# An antibody Fv against YoeB, swap by swap

The starting design is an antibody Fv that sits across the helices and an adjoining strand of YoeB, a putative mRNA interferase from Bacteroidota. Structure-based predictions, not measurements, underlie every pose and binding effect described here.

The target sequence, possibly a single domain: MEIEFSDQALKDLKYWKKTRNLKTQRRISDLLIAITASPFEGVGNPEKLKHQLTGYWSRKITKEHRIVYLPMIEKNTIIVISLRFHYS

The starting design: VH: EVQLLESGGGLVQPGGSLRLTCATSGFTFSTAYLSWVRQAPGKGLEWVSSYNGFDDSTYYADSVKGRFTISRDNSKSTLSLHMNSLRAEDSALYFCAKPLLTLLDLLLFTSWGQGTLVTVSS VL: DIQMTQSPSTLSASVGDRVTITCRASQSISKYVAWYQQKPGKAPKLLIYTASYLQSGVPSRFSGSGSGTEFTLTISSLQPDDFATYYCQHFINLPTTFGQGTKVEIK

This is the structural model for those sequences.
């Protein structure tokens, strides 16, 4: 599957790169790879989101941060929405 | 869909120069990480150069450093490889390739062009 | 720099055979290995990544395993479409390097 990033996701990637926190950057990279391999299961506590985020999924980066993404299976594409903060 | 189309290959004499171009579509080009990978006739794959669109960093294999320059044109969504002081060992099929990720220089190539042939011969 | 060494260089096999190709890294690359298939005149095609993940559209007869310095690509039952050259690649850092290739030929 291919990965596309929203404008917010691109800003979040820039944030992570600028922090130079290599452990977290590696975790994010591993999670993104796992998402493309299996969008609905695997590492990072995949969670189907509800309400206004129905259809979206999340993976845990850290206690404070999540990857929020939209699997578009028919287009063979994952859209990453954000990579910062916990969605409340 | 991701598309990569190389052009600019040809026959050139040793010491000559050549410019390769990769036309791209189907992804956000401005932050893309893009690479050149080459394959000499009957030989394996060799990474040549990469452009990280996130911070405009450029990287080169030792075998081409100082002779090749990677660049891009955001307005045309094209990647270029300017090759100078060409040698016989630079003869190869040159592929443009796109990795899955832009983080940590993890070059897992998910998309490849068909390649453009460079022949350096007297 | 990290060298990737494949074995064997050439492998003769028949349709239906189980094929195993090995790749050794000169130092630990954790699980950051990819496997590519290449047919003459064509671009490489990604098969397996991160040691064991199967790329979308690749038949389930392909599998990968390994961690650290030793990795394998397995084709459980060789098919006519599988006669090709196979490359391993580490993608843990720059420079990324490929194995020298394994040509799988029909017996």
């Amino acid at each position: 599957m291919e990965i596309e990033f929203s404008d917010q996701a691109l800003k979040d990637l820039k944030y992570w790169k600028k922090t130079r926190n290599l452990k977290t950057q590696r975790r994010i990279s591993d999670l993104l790879i796992a998402i493309t391999a299996s969008p609905f299961e695997g590492v990072g506590n995949p969670e189907k989101l509800k309400h206004q985020l129905t259809g979206y999924w999340s993976r845990k980066i850290t206690k404070e941060h999540r990857i929020v993404y939209l699997p578009m299976i028919e287009k063979n594409t994952i859209i990453v929405i954000s990579l910062r903060f916990h969605y409340s | 869909e991701v598309q990569l189309l190389e052009s600019g290959g040809g026959l050139v004499q040793p010491g000559g120069s050549l410019r390769l171009t990769c036309a791209t579509s189907g992804f956000t080009f401005s932050t893309a990480y893009l690479s050149w990978v080459r394959q000499a006739p009957g030989k394996g794959l060799e990474w040549v150069s990469s452009y990280n669109g996130f911070d405009d960093s450029t990287y080169y294999a030792d075998s081409v450093k100082g002779r090749f320059t990677i660049s891009r044109d955001n307005s045309k969504s094209t990647l270029s490889l300017h090759m100078n002081s060409l040698r016989a060992e630079d003869s190869a099929l040159y592929f443009c390739a796109k990795p899955l990720l832009t983080l940590l220089d993890l070059l897992l190539f998910t998309s490849w062009g068909q390649g453009t042939l460079v022949t350096v011969s007297s | 720099d990290i060298q990737m060494t494949q074995s064997p260089s050439t492998l003769s096999a028949s349709v239906g055979d189980r094929v195993t190709i090995t790749c050794r890294a000169s130092q630990s690359i954790s699980k950051y290995v990819a496997w590519y298939q290449q047919k003459p005149g064509k671009a490489p095609k990604l098969l397996i990544y991160t040691a064991s993940y199967l790329q979308s559209g690749v038949p389930s007869r392909f599998s990968g395993s390994g961690s650290g310095t030793e990795f394998t690509l397995t084709i459980s039952s060789l098919q006519p479409d599988d006669f090709a050259t196979y490359y391993c690649q580490h993608f843990i850092n720059l420079p990324t390097t490929f194995g020298q290739g394994t040509k799988v030929e029909i017996k």

Binder residues are labelled HC (heavy chain) or LC (light chain), and unlabelled residues belong to the target. Numbering runs sequentially along each chain.

CDR-H3 lays a row of leucines on the target: HC Leu100 on Ile3, Ile33 and Thr36, HC Leu101 on Ser29, Leu32 and Ile33, HC Leu103 on Leu13, Gln25 and Ile28, and HC Leu104 on Gln25 and Arg26. Light-chain tyrosines follow the helix from Arg26 to Ala37. In CDR-H2, HC Phe54 covers Leu13 and Lys14, and HC Asp55 forms a salt bridge with Lys17.

Each round modifies the current lead, initially this design, and is compared with it.

## The light-chain tyrosines and CDR-H1

Round 1 is HC L106N + LC Y49F. HC Leu106 grazes Arg26 and Ser29, while LC Tyr49 rests on Ile33 and Ala37 and hydrogen-bonds to the Ala37 backbone. According to the prediction, the variant binds about as well as the current lead, which stays. The asparagine remains marginal, and the phenylalanine keeps the ring contacts without the hydrogen bond. The HC Asp55 salt bridge also goes, so neither polar link seems essential.

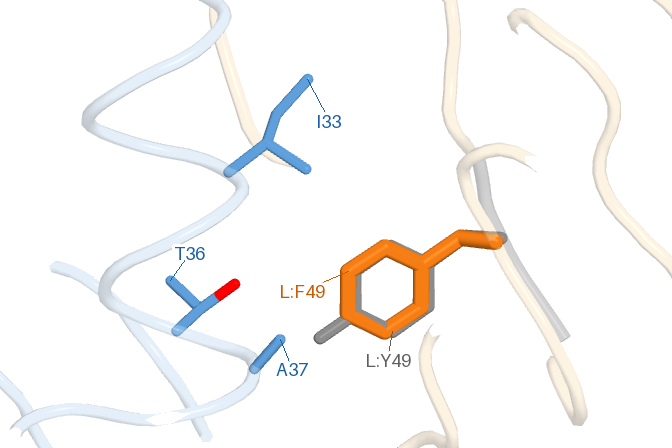
LC Y49F beside Ile33, Thr36 and Ala37, with the old side chain gray, the new one orange and target residues blue. These views use one predicted model apiece and draw its polar contacts as dashes; the discussion ignores those that don't recur across predictions.

Round 2 is HC T31W, at a CDR-H1 threonine that only brushes Leu10. The computed consequence is a gain in binding, and this becomes the current lead. The tryptophan settles against Leu10, and HC Thr110 and HC Ser111 gain hydrogen bonds to Glu2. The large ring probably buries nonpolar surface that threonine can hardly reach.

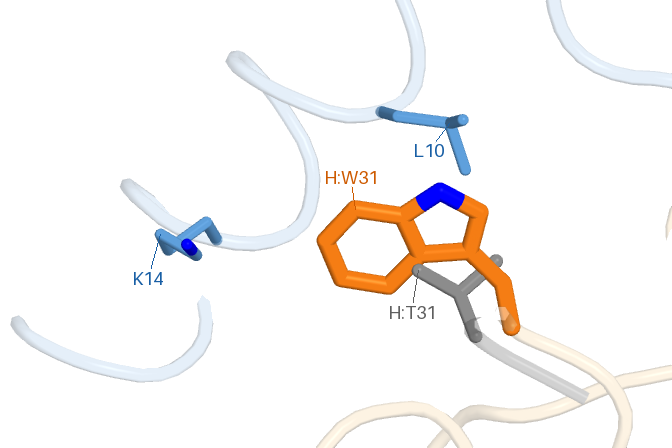
HC T31W with the target's Leu10 and Lys14.

Round 3 is LC Y32H + LC Y53V. LC Tyr32 leans on Arg26 and hydrogen-bonds to Asp30, and LC Tyr53 covers Ile33, Ala34 and Ala37. Introducing the pair sharply decreases predicted affinity, so it is dropped. Histidine keeps the Asp30 bond but leaves Arg26, and valine only skims Ala37. The new Glu2 bonds and the LC Tyr49 bond also disappear. Reduced coverage of the helix is a likely cause, though the two swaps cannot be separated.

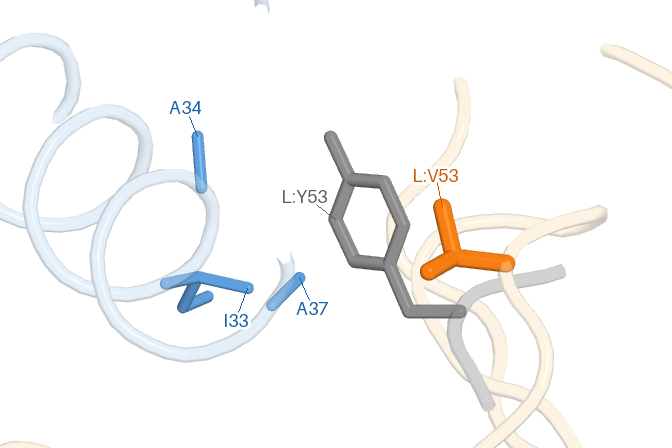
LC Y53V with Ile33, Ala34 and Ala37.

Round 4 is HC G26K + HC F27D, replacing residues that lightly touch Glu4. Modelled binding after these swaps is reduced, and the current lead stands. Neither new residue holds a contact. HC Val2 leaves Glu2, the HC Lys98 salt bridge to Glu2 breaks, and HC Thr28 loses its hydrogen bond to Glu4. The new charges may disturb the loop that presents these neighbours to the acidic strand.

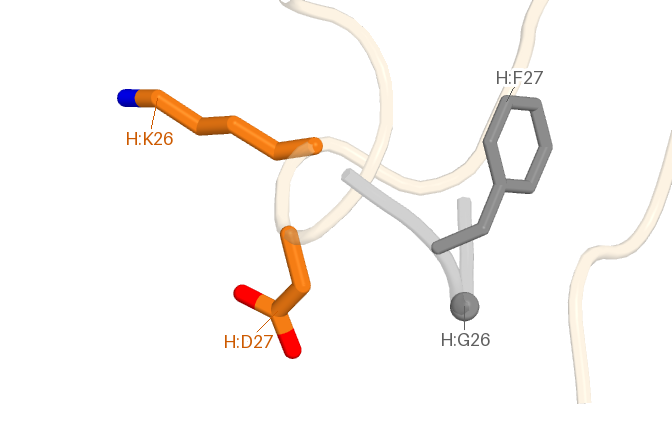
HC G26K + HC F27D, with the old binder laid onto the new pose and no target residue close enough to draw.

## In and around CDR-H3

Round 5 is HC D105N + LC I29V. Neither original residue makes a lasting contact with the target. The prediction has the variant binding better, and both swaps enter the current lead. The replacements also stay clear of the target, so contacts explain neither the gain nor which swap supplies it.

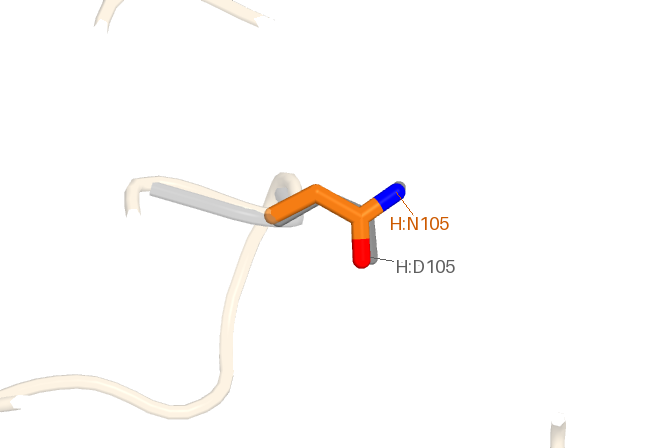
HC D105N, with no target residue near enough to draw.

Round 6 is HC P99V, at a proline near the start of CDR-H3 that does not engage the target. The predicted effect is a gain, and the swap is carried forward. Valine makes no lasting contact either, but its neighbours do: HC Leu101 now meets Phe5, HC Thr102 meets Ser29, and HC Leu103 meets Trp16. Meanwhile, HC Phe54 and HC Asp55 release Lys17, salt bridge included. Removing proline's backbone restraint may let the loop seat itself better.

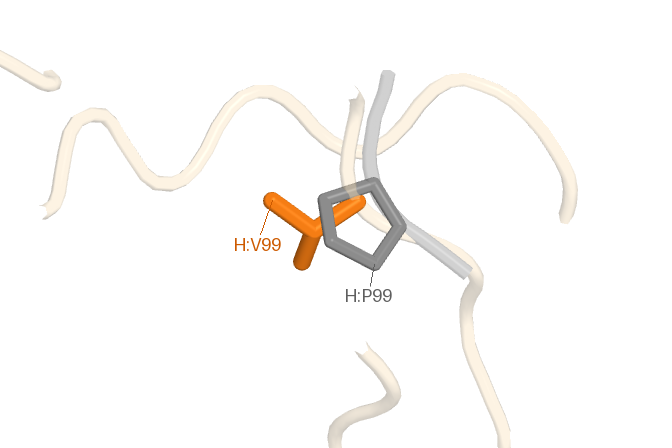
HC P99V, with no target residue within drawing range.

Round 7 is HC L100P, replacing the leucine that lies against Ile3 and Ile33. Introducing it greatly lowers the expected affinity, and it is discarded. Proline holds neither contact and the pose shifts. HC Thr102 reaches Ile3, but HC Val2 leaves Glu2 and HC Thr28 loses its bonds to Glu4. The swap probably both removes a hydrophobic anchor and distorts the loop.

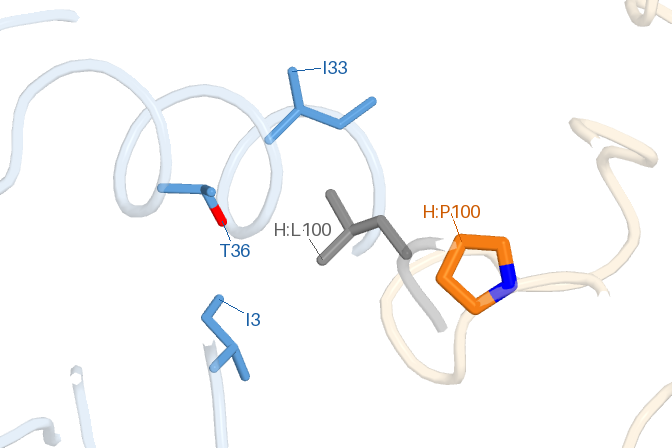
HC L100P with Ile3, Ile33 and Thr36.

## The rim of the interface

Round 8 is LC Y49F alone, at the tyrosine that contacts Ile33 and Ala37 and bonds to the latter's backbone. Predicted binding is essentially unchanged, so tyrosine stays. Phenylalanine again keeps the nonpolar contacts and loses the bond. An exposed hydrogen bond may be worth little because water can replace it.

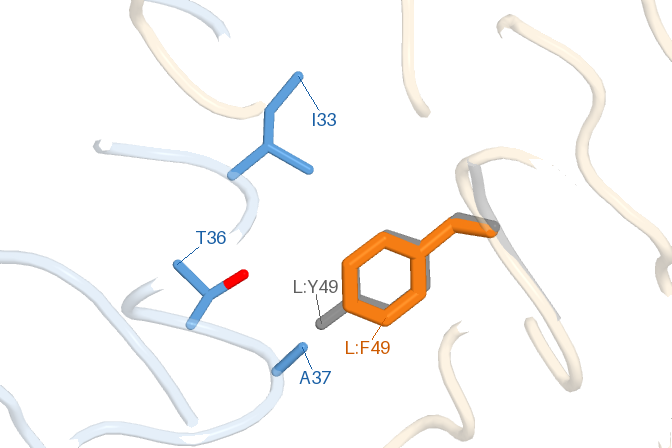
LC Y49F with Ile33, Thr36 and Ala37.

Round 9 is HC S111G, at a serine that now just grazes Glu2. According to the prediction, the variant binds much like the current lead, and it is not kept. Glycine gives up that contact, and LC Ser56 loses a hydrogen bond to the Met1 backbone. Both appear peripheral.

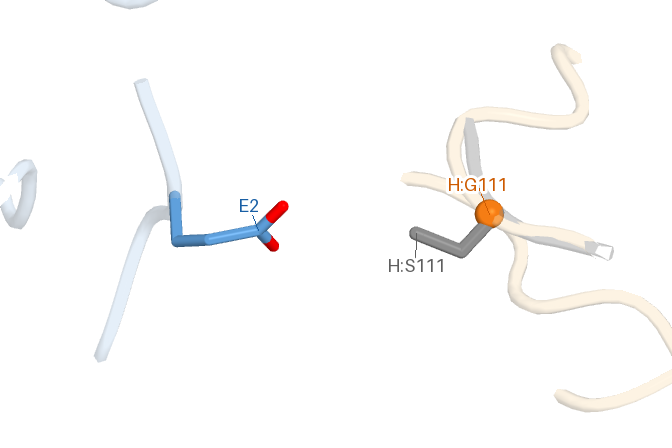
HC S111G beside Glu2.

Round 10 is HC F27L, where the ring makes only glancing contact with Glu4. The modelled effect on binding is negligible, and phenylalanine remains. Leucine touches Glu4 just as lightly, although HC Thr28 loses its backbone bond to that residue. Alongside round 4, this suggests that a nonpolar side chain suffices here, perhaps to support the loop.

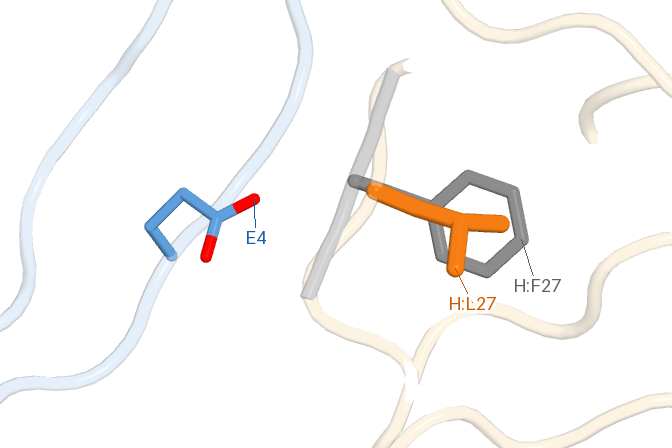
HC F27L beside Glu4.

Round 11 is HC F54W, at the ring now covering Leu10, Leu13 and Lys14. Introducing tryptophan leaves predicted affinity about the same, and the current lead holds. The larger ring keeps Leu13 and Lys14 but trades Leu10 for Lys17, apparently an even exchange.

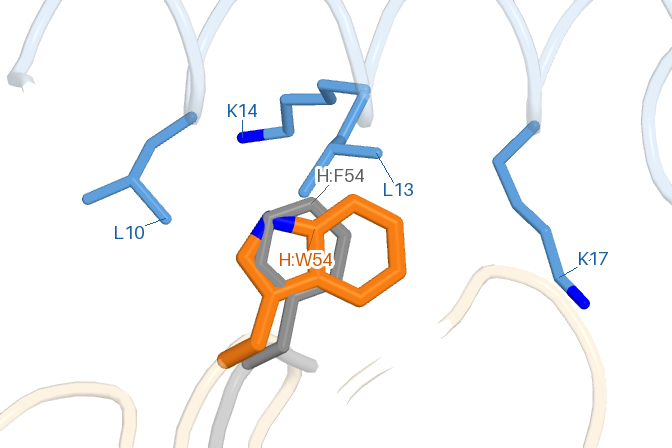
HC F54W with Leu10, Leu13, Lys14 and Lys17.

## Along the target's helices

Round 12 is HC W31S + HC L106R. HC Trp31 now spans Glu4, Phe5 and Leu10, while HC Leu106 brushes Arg26, Ser29 and Ile33. Computed binding after the pair is reduced, and neither swap is kept. Serine retains only Leu10. Arginine forms a salt bridge with Asp30 but sits near the like-charged Arg26, and LC Tyr32 loses a hydrogen bond to Arg26. Lost ring contact would fit round 2, but repulsion could also contribute.

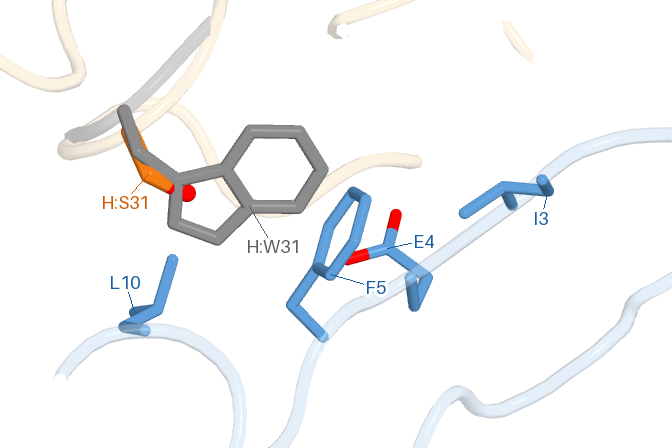
HC W31S with Ile3, Glu4, Phe5 and Leu10.

Round 13 is HC D55N + HC L104I. HC Asp55 by now only skims Lys17, and HC Leu104 lies against Gln25, Arg26 and Ser29. The prediction shows no real difference in binding, so the current lead continues. Asparagine has no lasting contact, while isoleucine keeps the leucine's partners and adds a backbone hydrogen bond to Ser29. Similar nonpolar bulk seems to do the same job.

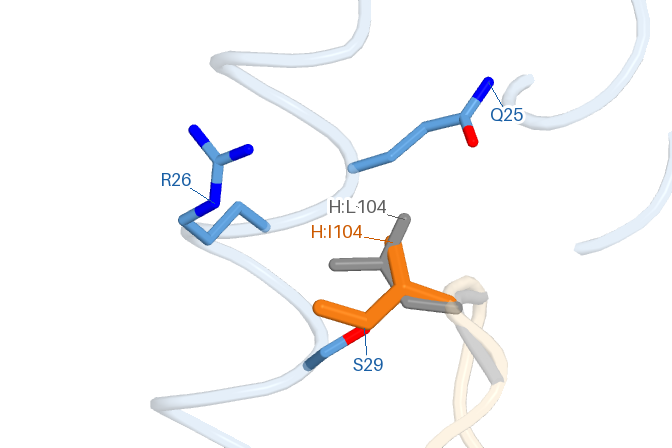
HC L104I with Gln25, Arg26 and Ser29.

Round 14 is LC Y53T, at the tyrosine covering Ile33, Ala34 and Ala37. The predicted consequence is a loss of binding, and the swap is set aside. Threonine only grazes Ala37, as valine did in round 3. This single swap supports the idea that short side chains cannot cover the patch, where the small alanines leave room for a broad ring.

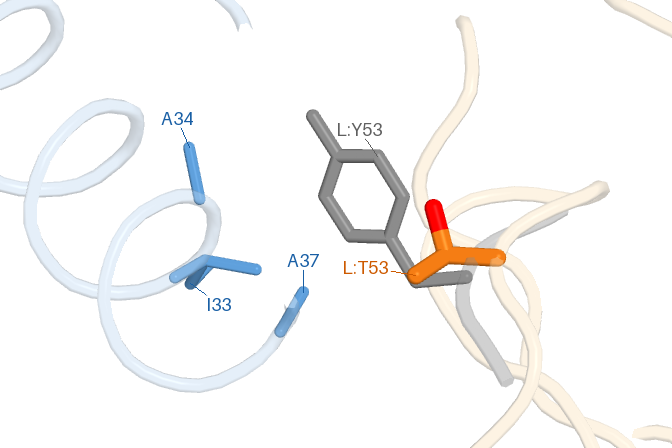
LC Y53T with Ile33, Ala34 and Ala37.

Round 15 is HC L100I + HC L104T. HC Leu100 contacts Ile3 and Ile33, and HC Leu104 contacts Gln25, Arg26 and Ser29. Introducing the pair decreases modelled affinity, so both leucines stay. Isoleucine keeps Ile33 but loses Ile3. Threonine keeps Gln25 and hydrogen-bonds to Ser29 through backbone and side chain, but leaves Arg26. The new bonds apparently fail to repay the lost packing, though either swap could be responsible.

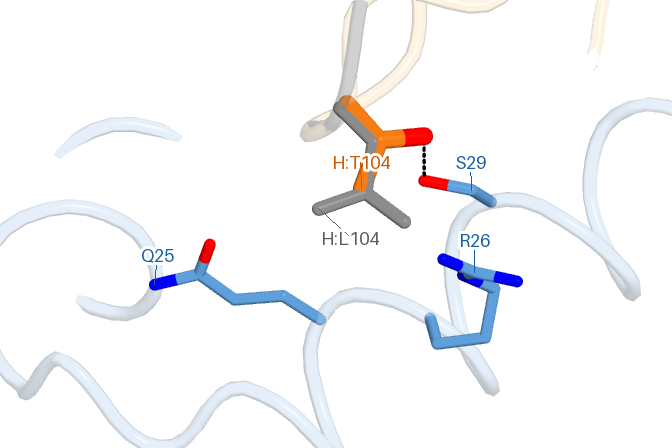
HC L104T with Gln25, Arg26 and Ser29.

Round 16 is HC D55I, at the aspartate in faint contact with Lys17. Expected binding is about the same afterwards, and the swap is not adopted. Isoleucine makes no lasting contact. As round 13 suggested, the charge here seems dispensable.

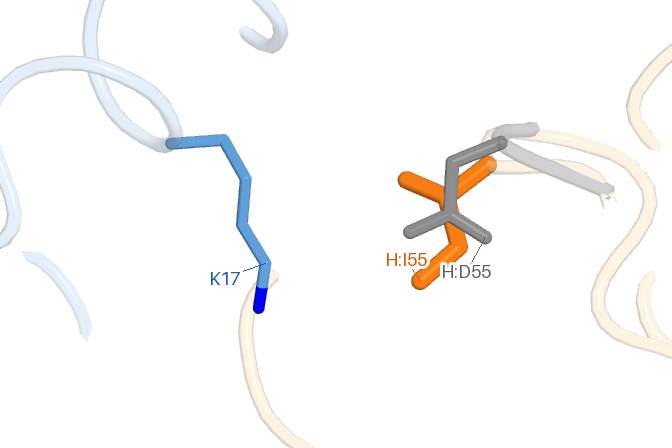
HC D55I beside Lys17.

## The whole interface

The best design is the round 6 lead, carrying HC T31W + HC P99V + HC D105N + LC I29V. It is predicted to bind far better than the start, with a confidently modelled interface.

Its sequence: VH: EVQLLESGGGLVQPGGSLRLTCATSGFTFSWAYLSWVRQAPGKGLEWVSSYNGFDDSTYYADSVKGRFTISRDNSKSTLSLHMNSLRAEDSALYFCAKVLLTLLNLLLFTSWGQGTLVTVSS VL: DIQMTQSPSTLSASVGDRVTITCRASQSVSKYVAWYQQKPGKAPKLLIYTASYLQSGVPSRFSGSGSGTEFTLTISSLQPDDFATYYCQHFINLPTTFGQGTKVEIK

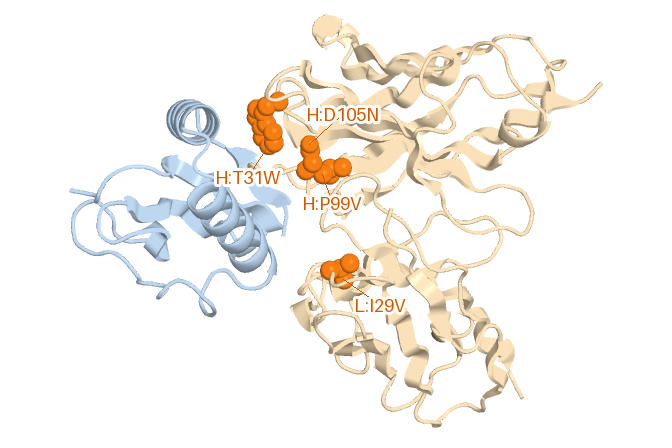
The final complex, with the target pale blue, the binder pale orange and side chains that differ from the start as orange spheres.

## What the target wants

The predictions favor broad nonpolar coverage. In CDR-H3, that means HC Leu100 bridging Ile3 and Ile33, and leucine or isoleucine at HC 104 against Gln25, Arg26 and Ser29. HC Leu101 on Phe5 and HC Leu103 among Leu13, Trp16 and Ile28 complete this core, though neither was varied. Valine is favored over proline at HC 99, and HC Asn105 with LC Val29 helps as a pair, for reasons unknown.

Around the core, the predictions favor rings: tryptophan at HC 31 over Phe5 and Leu10, tyrosine at LC 53 over Ile33, Ala34 and Ala37, tyrosine or phenylalanine at LC 49, and phenylalanine or tryptophan at HC 54. The best design also keeps polar links from LC Tyr32 to Arg26 and Asp30, HC Thr28 to Glu4, and HC Lys98 to Glu2. The HC 55 charge and the LC 49 hydroxyl appear optional.

The predictions argue against proline at HC 100, short side chains at LC 53, and the charged pair tried at HC 26 and 27. Variants that gave up packing while gaining a salt bridge or hydrogen bonds also had weaker predicted binding.